# Minibinder variants against pullulanase

The target was pullulanase from Aeromonadales.

Target sequence: MITSVAAAFLLTSCSSNNAPVASLVPGGFSVNSKAVYLRGEMNDYEVSESYRLRKDDEDTYCTVATLRADWAPYKFKFADADWTDGSNFGYRNPPGVLHEGSAPIELSSNSKFEEVSFYPKSDGVYRFCLIKNGSSFYASVQKTSHRSLLSMSQLMKLSRAN

Starting binder sequence: QKRTKAERKQEMDKITAALMAEELEELKQALANFTGGGEERAPLQQQVDDAERALNAMRAKLQ

Backbone model:
């Protein structure tokens, strides 16, 4: 009996030259070995492992925070502990505003003062994502619930429960 | 009753932790049911580890 099984080598491409190196283990999203966090008014800009961006899908890194509509807007950035050039993400183009349901907005990785302003329409848990697309970065924020997580849908594809 | 800013923030962090705990449990179940090869398992294991680390950090903040 001849079983020729092609070895499945997935997840190989680190050939992006102009973009920061992302997603190195352990602990989620990193740029040049510096962890990147959600830092904003929802957490007083704290550096906290609880708000570190974590891989959610190919090129998408997210964390969650609970927001109140009556405290809108929430200003935020994605940044390392030291606000280092290359890992300090803020809006690329003014006015840097996200509303519930808005398309992702483009970010600069060399931000200084370009905080994104997010306007939740309701109280709840929101997922904040940094999305890498080639050499560009984008921010999205979506209200989430336990039962509608896209990452669970992807994990079910990897799982073959019997 | 009027809460301080810190008390309101802590209450919201508790809600976040509850969601994180539910997501971690689902990730652990998916990992336990995973039957694919080792290379396909490693990304799922990493998601579990990252989610657990984040939850543990949040719980430590909340005492």
């Amino acid at each position: 009996m001849i079983t020729s099984v092609a070895a499945a080598f997935l997840l190989t491409s680190c050939s992006s030259n102009n973009a920061p190196v992302a997603s190195l283990v352990p602990g989620g999203f990193s740029v040049n070995s510096k962890a990147v966090y959600l830092r904003g008014e929802m957490n007083d800009y704290e550096v906290s492992e609880s708000y570190r961006l974590r891989k959610d899908d190919e090129d998408t890194y997210c964390t969650v925070a609970t927001l109140r509509a009556d405290w809108a807007p929430y200003k935020f950035k994605f940044a390392d502990a030291d606000w280092t050039d290359g890992s300090n993400f803020g809006y690329r183009n003014p006015p840097g505003v996200l509303h519930e349901g808005s398309a992702p907005i483009e970010l600069s990785s060399n931000s200084k003062f370009e905080e994104v302003s997010f306007y939740p329409k309701s109280d709840g848990v929101y997922r904040f994502c940094l999305i890498k697309n080639g050499s560009s970065f984008y921010a999205s924020v979506q209200k989430t619930s336990h039962r509608s997580l896209l990452s669970m849908s992807q994990l079910m594809k990897l799982s073959r429960a019997n | 009753q009027k809460r301080t800013k810190a008390e309101r923030k802590q209450e919201m962090d508790k809600i976040t932790a509850a969601l994180m705990a539910e997501e971690l449990e689902e990730l652990k179940q998916a990992l336990a049911n995973f039957t694919g090869g080792g290379e396909e398992r490693a990304p799922l294991q990493q998601q579990v580890d990252d989610a657990e680390r984040a939850l543990n950090a949040m719980r430590a903040k909340l005492q």

All structures and outcomes were computed by a prediction model, and none was measured in an assay.

## Step 1: Lysine 9 to valine and arginine 53 to aspartate

In the starting binder, the initial working design, Lys9 on helix 1 lay against target Asn43 and Asp44, and Arg53 on helix 2 against target Glu49. The double edit scored far below this design. No reliable pose emerged. Removing positive charges beside acidic target residues may explain the loss, though neither edit was tested alone.

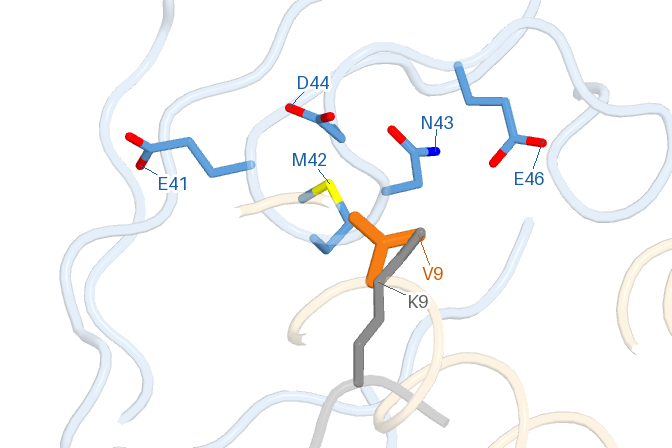
Lysine 9 to valine near target Asn43 and Asp44, with the old side chain gray, the new one orange and target residues blue. Here and below, any dashes link polar atoms that lie close in one sampled model; the discussion ignores those that don't recur across predictions.

## Step 2: Glutamate 23 to histidine

Binder Glu23, on helix 1, touched target Leu149. With histidine, the modelled interface deteriorated sharply. The binder's placement became uncertain, which the leucine contact alone did not explain.

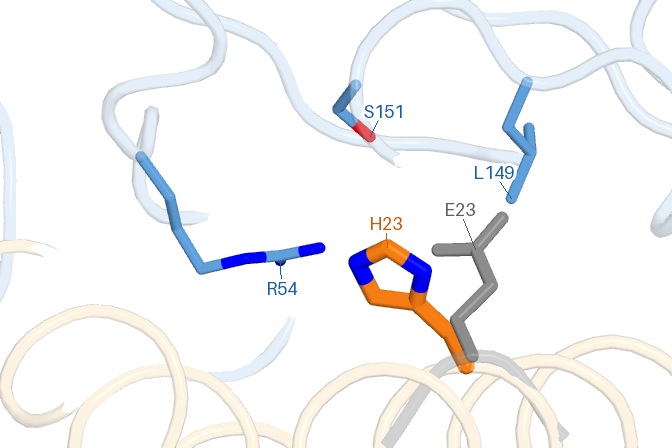
Glutamate 23 to histidine, overlaid on the working design's pose, near target Arg54, Leu149 and Ser151.

## Step 3: Threonine 16 to isoleucine

On helix 1, binder Thr16 rested against Val64 of a target strand and made side-chain and backbone hydrogen bonds with target Thr66. Isoleucine scored far below the working design and gave no dependable pose. It kept threonine's branched shape but lacked the hydroxyl, suggesting that side-chain hydrogen bonding mattered here.

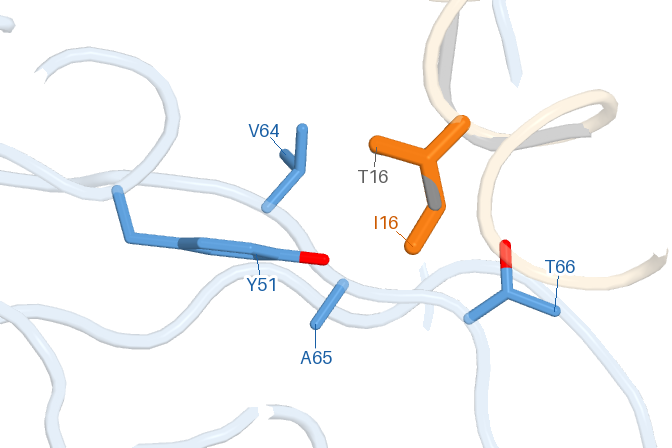
Threonine 16 to isoleucine, overlaid on the working design's pose, near target Val64 and Thr66.

## Step 4: Threonine 16 to aspartate

Aspartate next replaced the same threonine beside target Val64 and Thr66. The modelled interface deteriorated severely, leaving the new contacts uncertain. A carboxylate cannot donate a hydrogen bond as a hydroxyl does, and its charge was probably costly to bury against the strand.

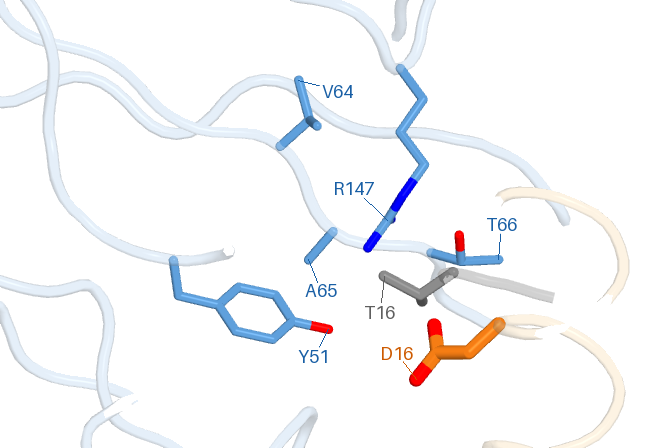
Threonine 16 to aspartate near target Tyr51, Val64 and Thr66.

## Step 5: Threonine 16 to serine

This edit kept the hydroxyl of binder Thr16 and removed a methyl group from the site facing target Val64 and Thr66. Serine scored far below the working design and could not be placed reliably. The position seemed to need both groups, with the methyl perhaps supplying packing or orienting the hydroxyl.

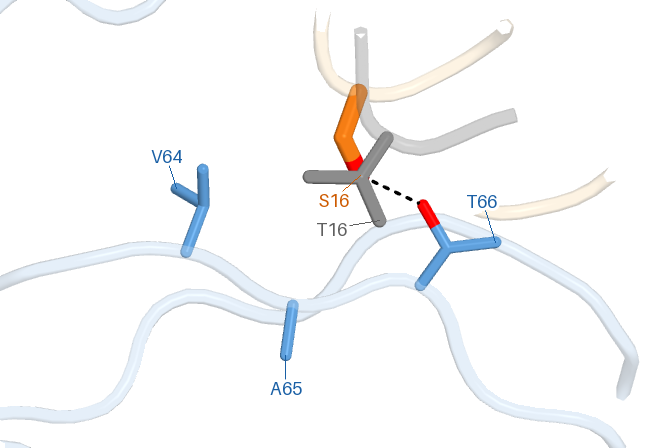
Threonine 16 to serine near target Val64, Ala65 and Thr66.

## Step 6: Glutamine 47 to tryptophan

Binder Gln47, on helix 2, formed a hydrogen bond with the backbone of target Lys55. A large deterioration of the modelled interface followed the edit. No trustworthy pose remained, possibly because the bulky indole did not fit so close to the target backbone.

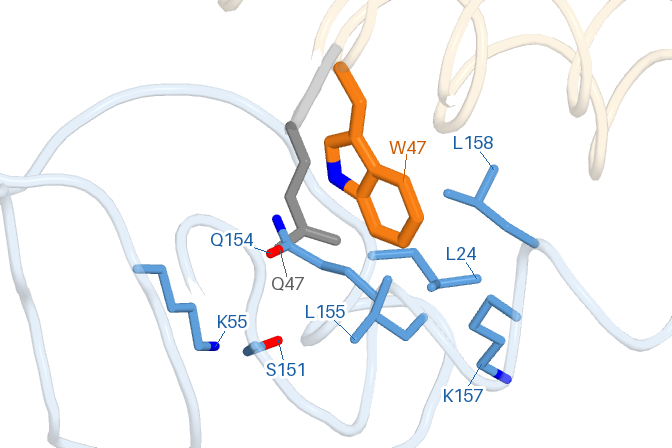
Glutamine 47 to tryptophan, shown with target Lys55, Leu155 and Leu158.

## Step 7: Glutamate 40 to arginine and aspartate 50 to glutamine

On binder helix 2, Glu40 had no lasting target contact, while Asp50 sat against target Gly27 and Arg54. The pair scored far below the working design, with no secure pose. Losing a negative charge near Arg54 was a plausible cause, but the two edits could not be separated.

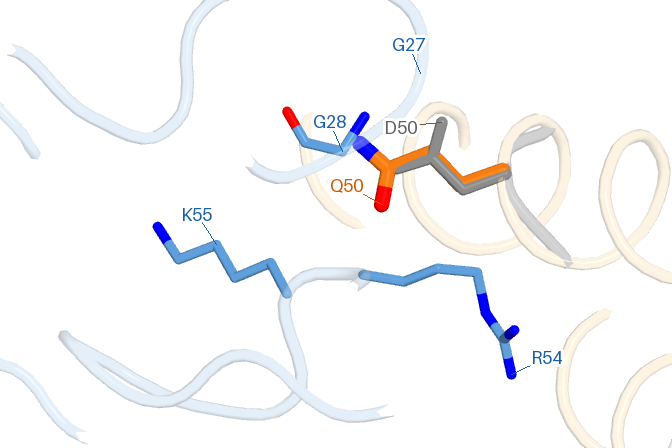
Aspartate 50 to glutamine, overlaid on the working design's pose, near target Gly27 and Arg54.

## Step 8: Methionine 58 to isoleucine

Binder Met58, late in helix 2, leaned on target Ser50 and Tyr51. The modelled interface deteriorated greatly, so the starting sequence remained the working design. The new contacts were uncertain, but a shorter, branched side chain may have followed this target loop less well than flexible methionine.

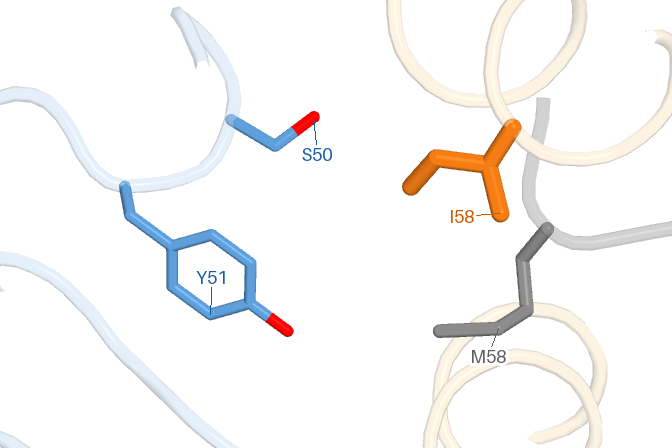
Methionine 58 to isoleucine near target Ser50 and Tyr51.

## Step 9: Leucine 19 to tyrosine

Binder Leu19, on helix 1, contacted target Val64, Val125 and His146. Tyrosine scored far above the working design and was carried forward. It kept both valine contacts and met target Thr144 and Arg147 in place of His146, while binder Met12 lost contact with target Leu67. The flat ring probably covered the valines while extending a hydroxyl toward more polar surroundings.

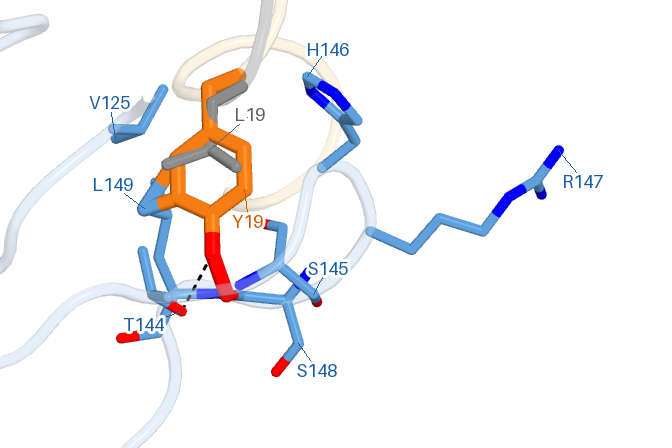
Leucine 19 to tyrosine near target Val125, Thr144, His146 and Arg147.

## Step 10: Tyrosine 19 to serine and glutamate 22 to asparagine

Binder Tyr19 lay across target Val64, Val125, Thr144 and Arg147, whereas Glu22, a turn further along, only grazed target His146 and Arg147. Together the edits scored far below the working design, and the pose was unresolved. Loss of the ring's packing was a likely factor, although the charge removed at position 22 may also have counted.

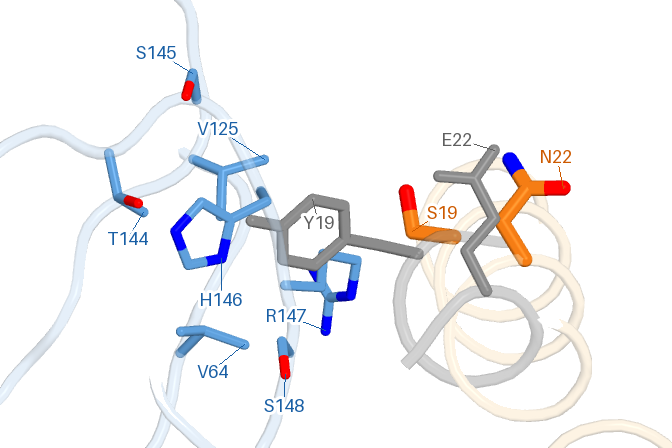
Tyrosine 19 to serine and glutamate 22 to asparagine near target Val64, Val125, His146 and Arg147.

## Step 11: Arginine 3 to leucine and arginine 8 to isoleucine

Arg3, in the binder's N-terminal loop, had no consistent target partner. Arg8, on helix 1, touched target Trp71 but sat near the like charge of target Arg68. The modelled interface improved, and both edits entered the working design.

In a shifted pose, Leu3 packed against target Leu158 and made a backbone hydrogen bond to target Asn162. Ile8 kept the Trp71 contact, binder Met12 regained target Leu67, and binder Arg53 no longer sat close to target Arg52. New hydrophobic packing and reduced repulsion may both have helped, so neither edit could be credited alone.

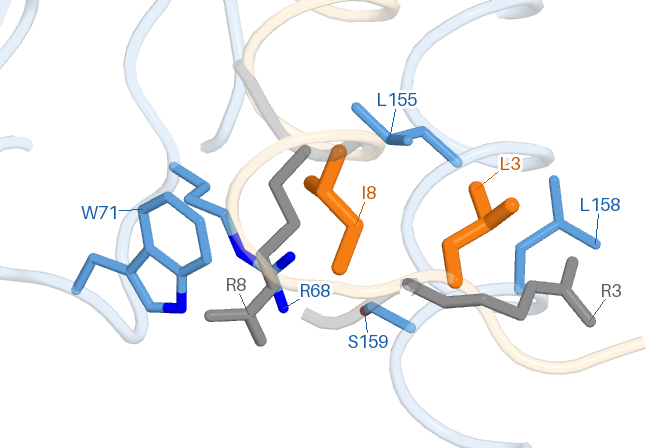
Arginine 3 to leucine and arginine 8 to isoleucine, with the binders superimposed, near target Arg68, Trp71 and Leu158.

## Step 12: Glutamine 47 to serine

Serine shortened the binder residue that hydrogen-bonded to the backbone of target Lys55. The variant scored about level with the working design and was not kept. Ser47 only brushed Lys55, suggesting that the bond was dispensable and that tryptophan's earlier cost came from its bulk.

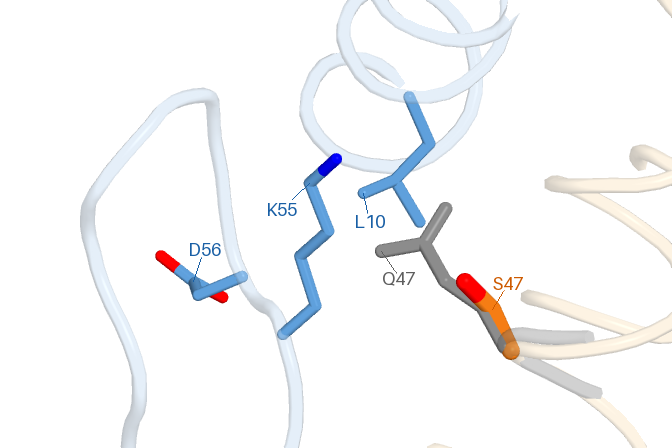
Glutamine 47 to serine near target Lys55 and Asp56.

## Step 13: Lysine 2 to proline

Lys2, in the binder's N-terminal loop, rested on target Ala161. Proline left the modelled interface about as good as before, and lysine was retained. Pro2 made only glancing contact with target Asn162, so the Ala161 contact probably contributed little.

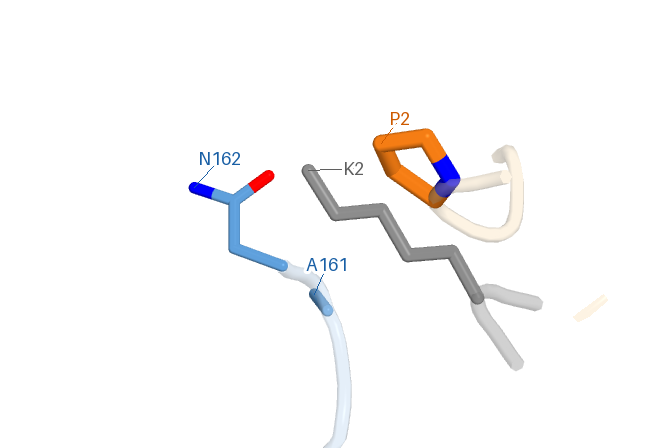
Lysine 2 to proline near target Ala161 and Asn162.

## Step 14: Tyrosine 19 to tryptophan

In the working design, Tyr19 now packed against target Val64, Val125 and Thr144 and hydrogen-bonded to target Arg127. With tryptophan, the modelled interface deteriorated steeply and no credible pose was found. Aromatic character alone seemed insufficient: the indole is wider and lacks tyrosine's hydroxyl.

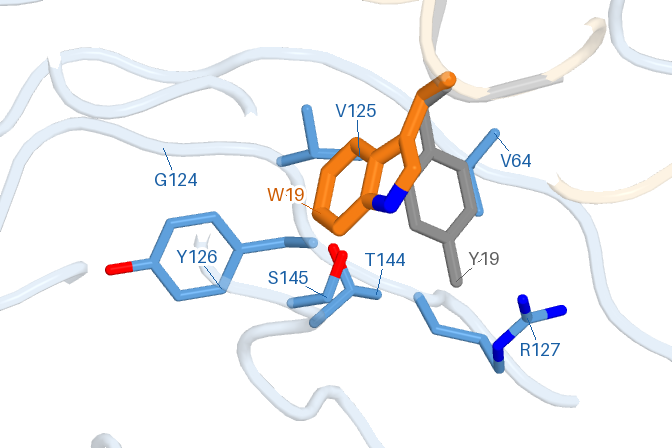
Tyrosine 19 to tryptophan, overlaid on the working design's pose, near target Val64, Val125, Arg127 and Thr144.

## Step 15: Glutamate 39 to valine

Binder Glu39, early in helix 2, made no persistent contact with the target. Valine scored on a par with the working design and was not adopted. It also found no steady partner, consistent with a position outside the interface.

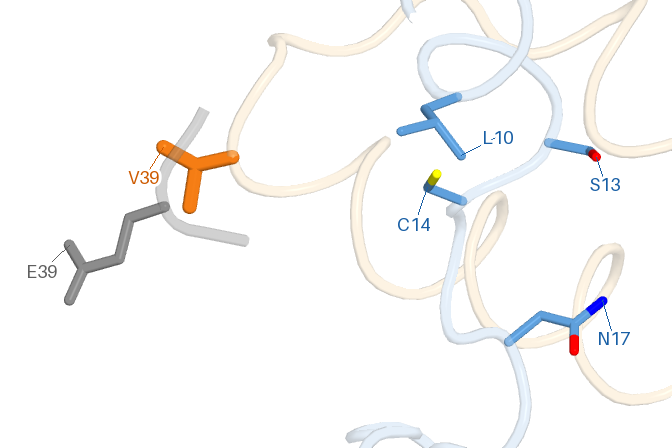
Glutamate 39 to valine, shown with target Leu10, Ser13, Cys14 and Asn17.

## Step 16: Isoleucine 8 to glutamate

Binder Ile8 lay against target Trp71. Glutamate scored about the same, so isoleucine stayed. The pose shifted as Glu8 kept the Trp71 contact and formed a salt bridge with target Arg68, and binder Ile15 reached target Leu158. These additions brought no clear gain, perhaps because stripping water from the carboxylate offset them.

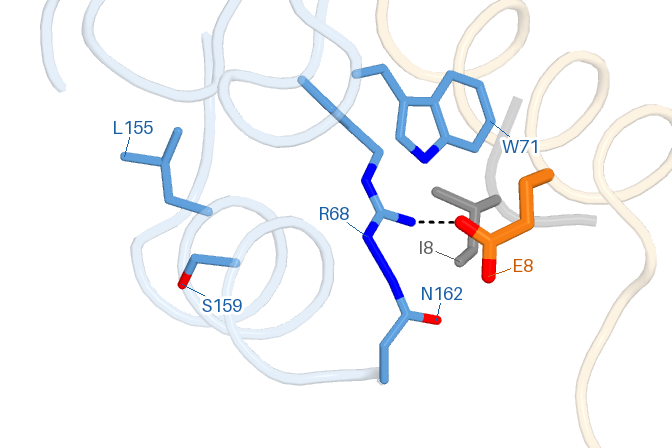
Isoleucine 8 to glutamate near target Arg68 and Trp71.

## Step 17: Glutamate 39 to asparagine

This edit put a neutral amide in place of binder Glu39, which had no stable target partner. The score was essentially unchanged, and the working design stood. Asn39 likewise formed no lasting contact, so charge and polarity appeared to matter little here.

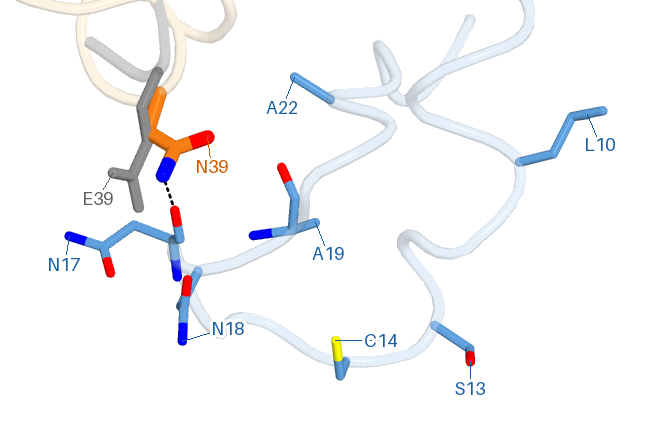
Glutamate 39 to asparagine, shown with target Ser13, Cys14, Asn17 and Asn18.

## The final design and what the predictions favored

The best design was that of step 11, combining arginine 3 to leucine, arginine 8 to isoleucine and leucine 19 to tyrosine. It scored far above the start, and its interface was predicted with confidence.

Final binder sequence: QKLTKAEIKQEMDKITAAYMAEELEELKQALANFTGGGEERAPLQQQVDDAERALNAMRAKLQ

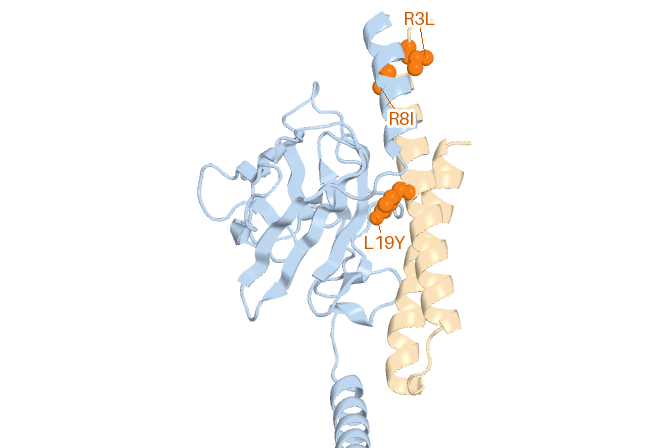
The final complex, with the target pale blue, the binder pale orange and side chains that differ from the start as orange spheres.

The predictions favored a binder whose first helix fitted closely against the target's strands. Position 16 called for threonine, with its small branched shape and hydroxyl, against target Val64 and Thr66. Position 19 did best with tyrosine, covering target Val64 and Val125 and hydrogen-bonding to Arg127. Leucine at position 3, against target Leu158, and isoleucine at position 8, against target Trp71, were favored as a pair, with glutamate serving about equally at 8.

Around this core, the final model paired binder Lys9 with target Asp44, binder Glu23 with target Arg54 and Arg127, and binder Lys61 with target Glu46. On helix 2, Asp50 met target Gly27 and Arg54, Arg53 met target Glu49, and Met58 covered target Ser50 and Tyr51.

The predictions disfavored isoleucine, aspartate or serine at 16, tryptophan at 19 or 47, histidine at 23 and isoleucine at 58, along with the paired edits that removed complementary charges or the tyrosine ring. Proline at 2, valine or asparagine at 39 and serine at 47 were tolerated without gain.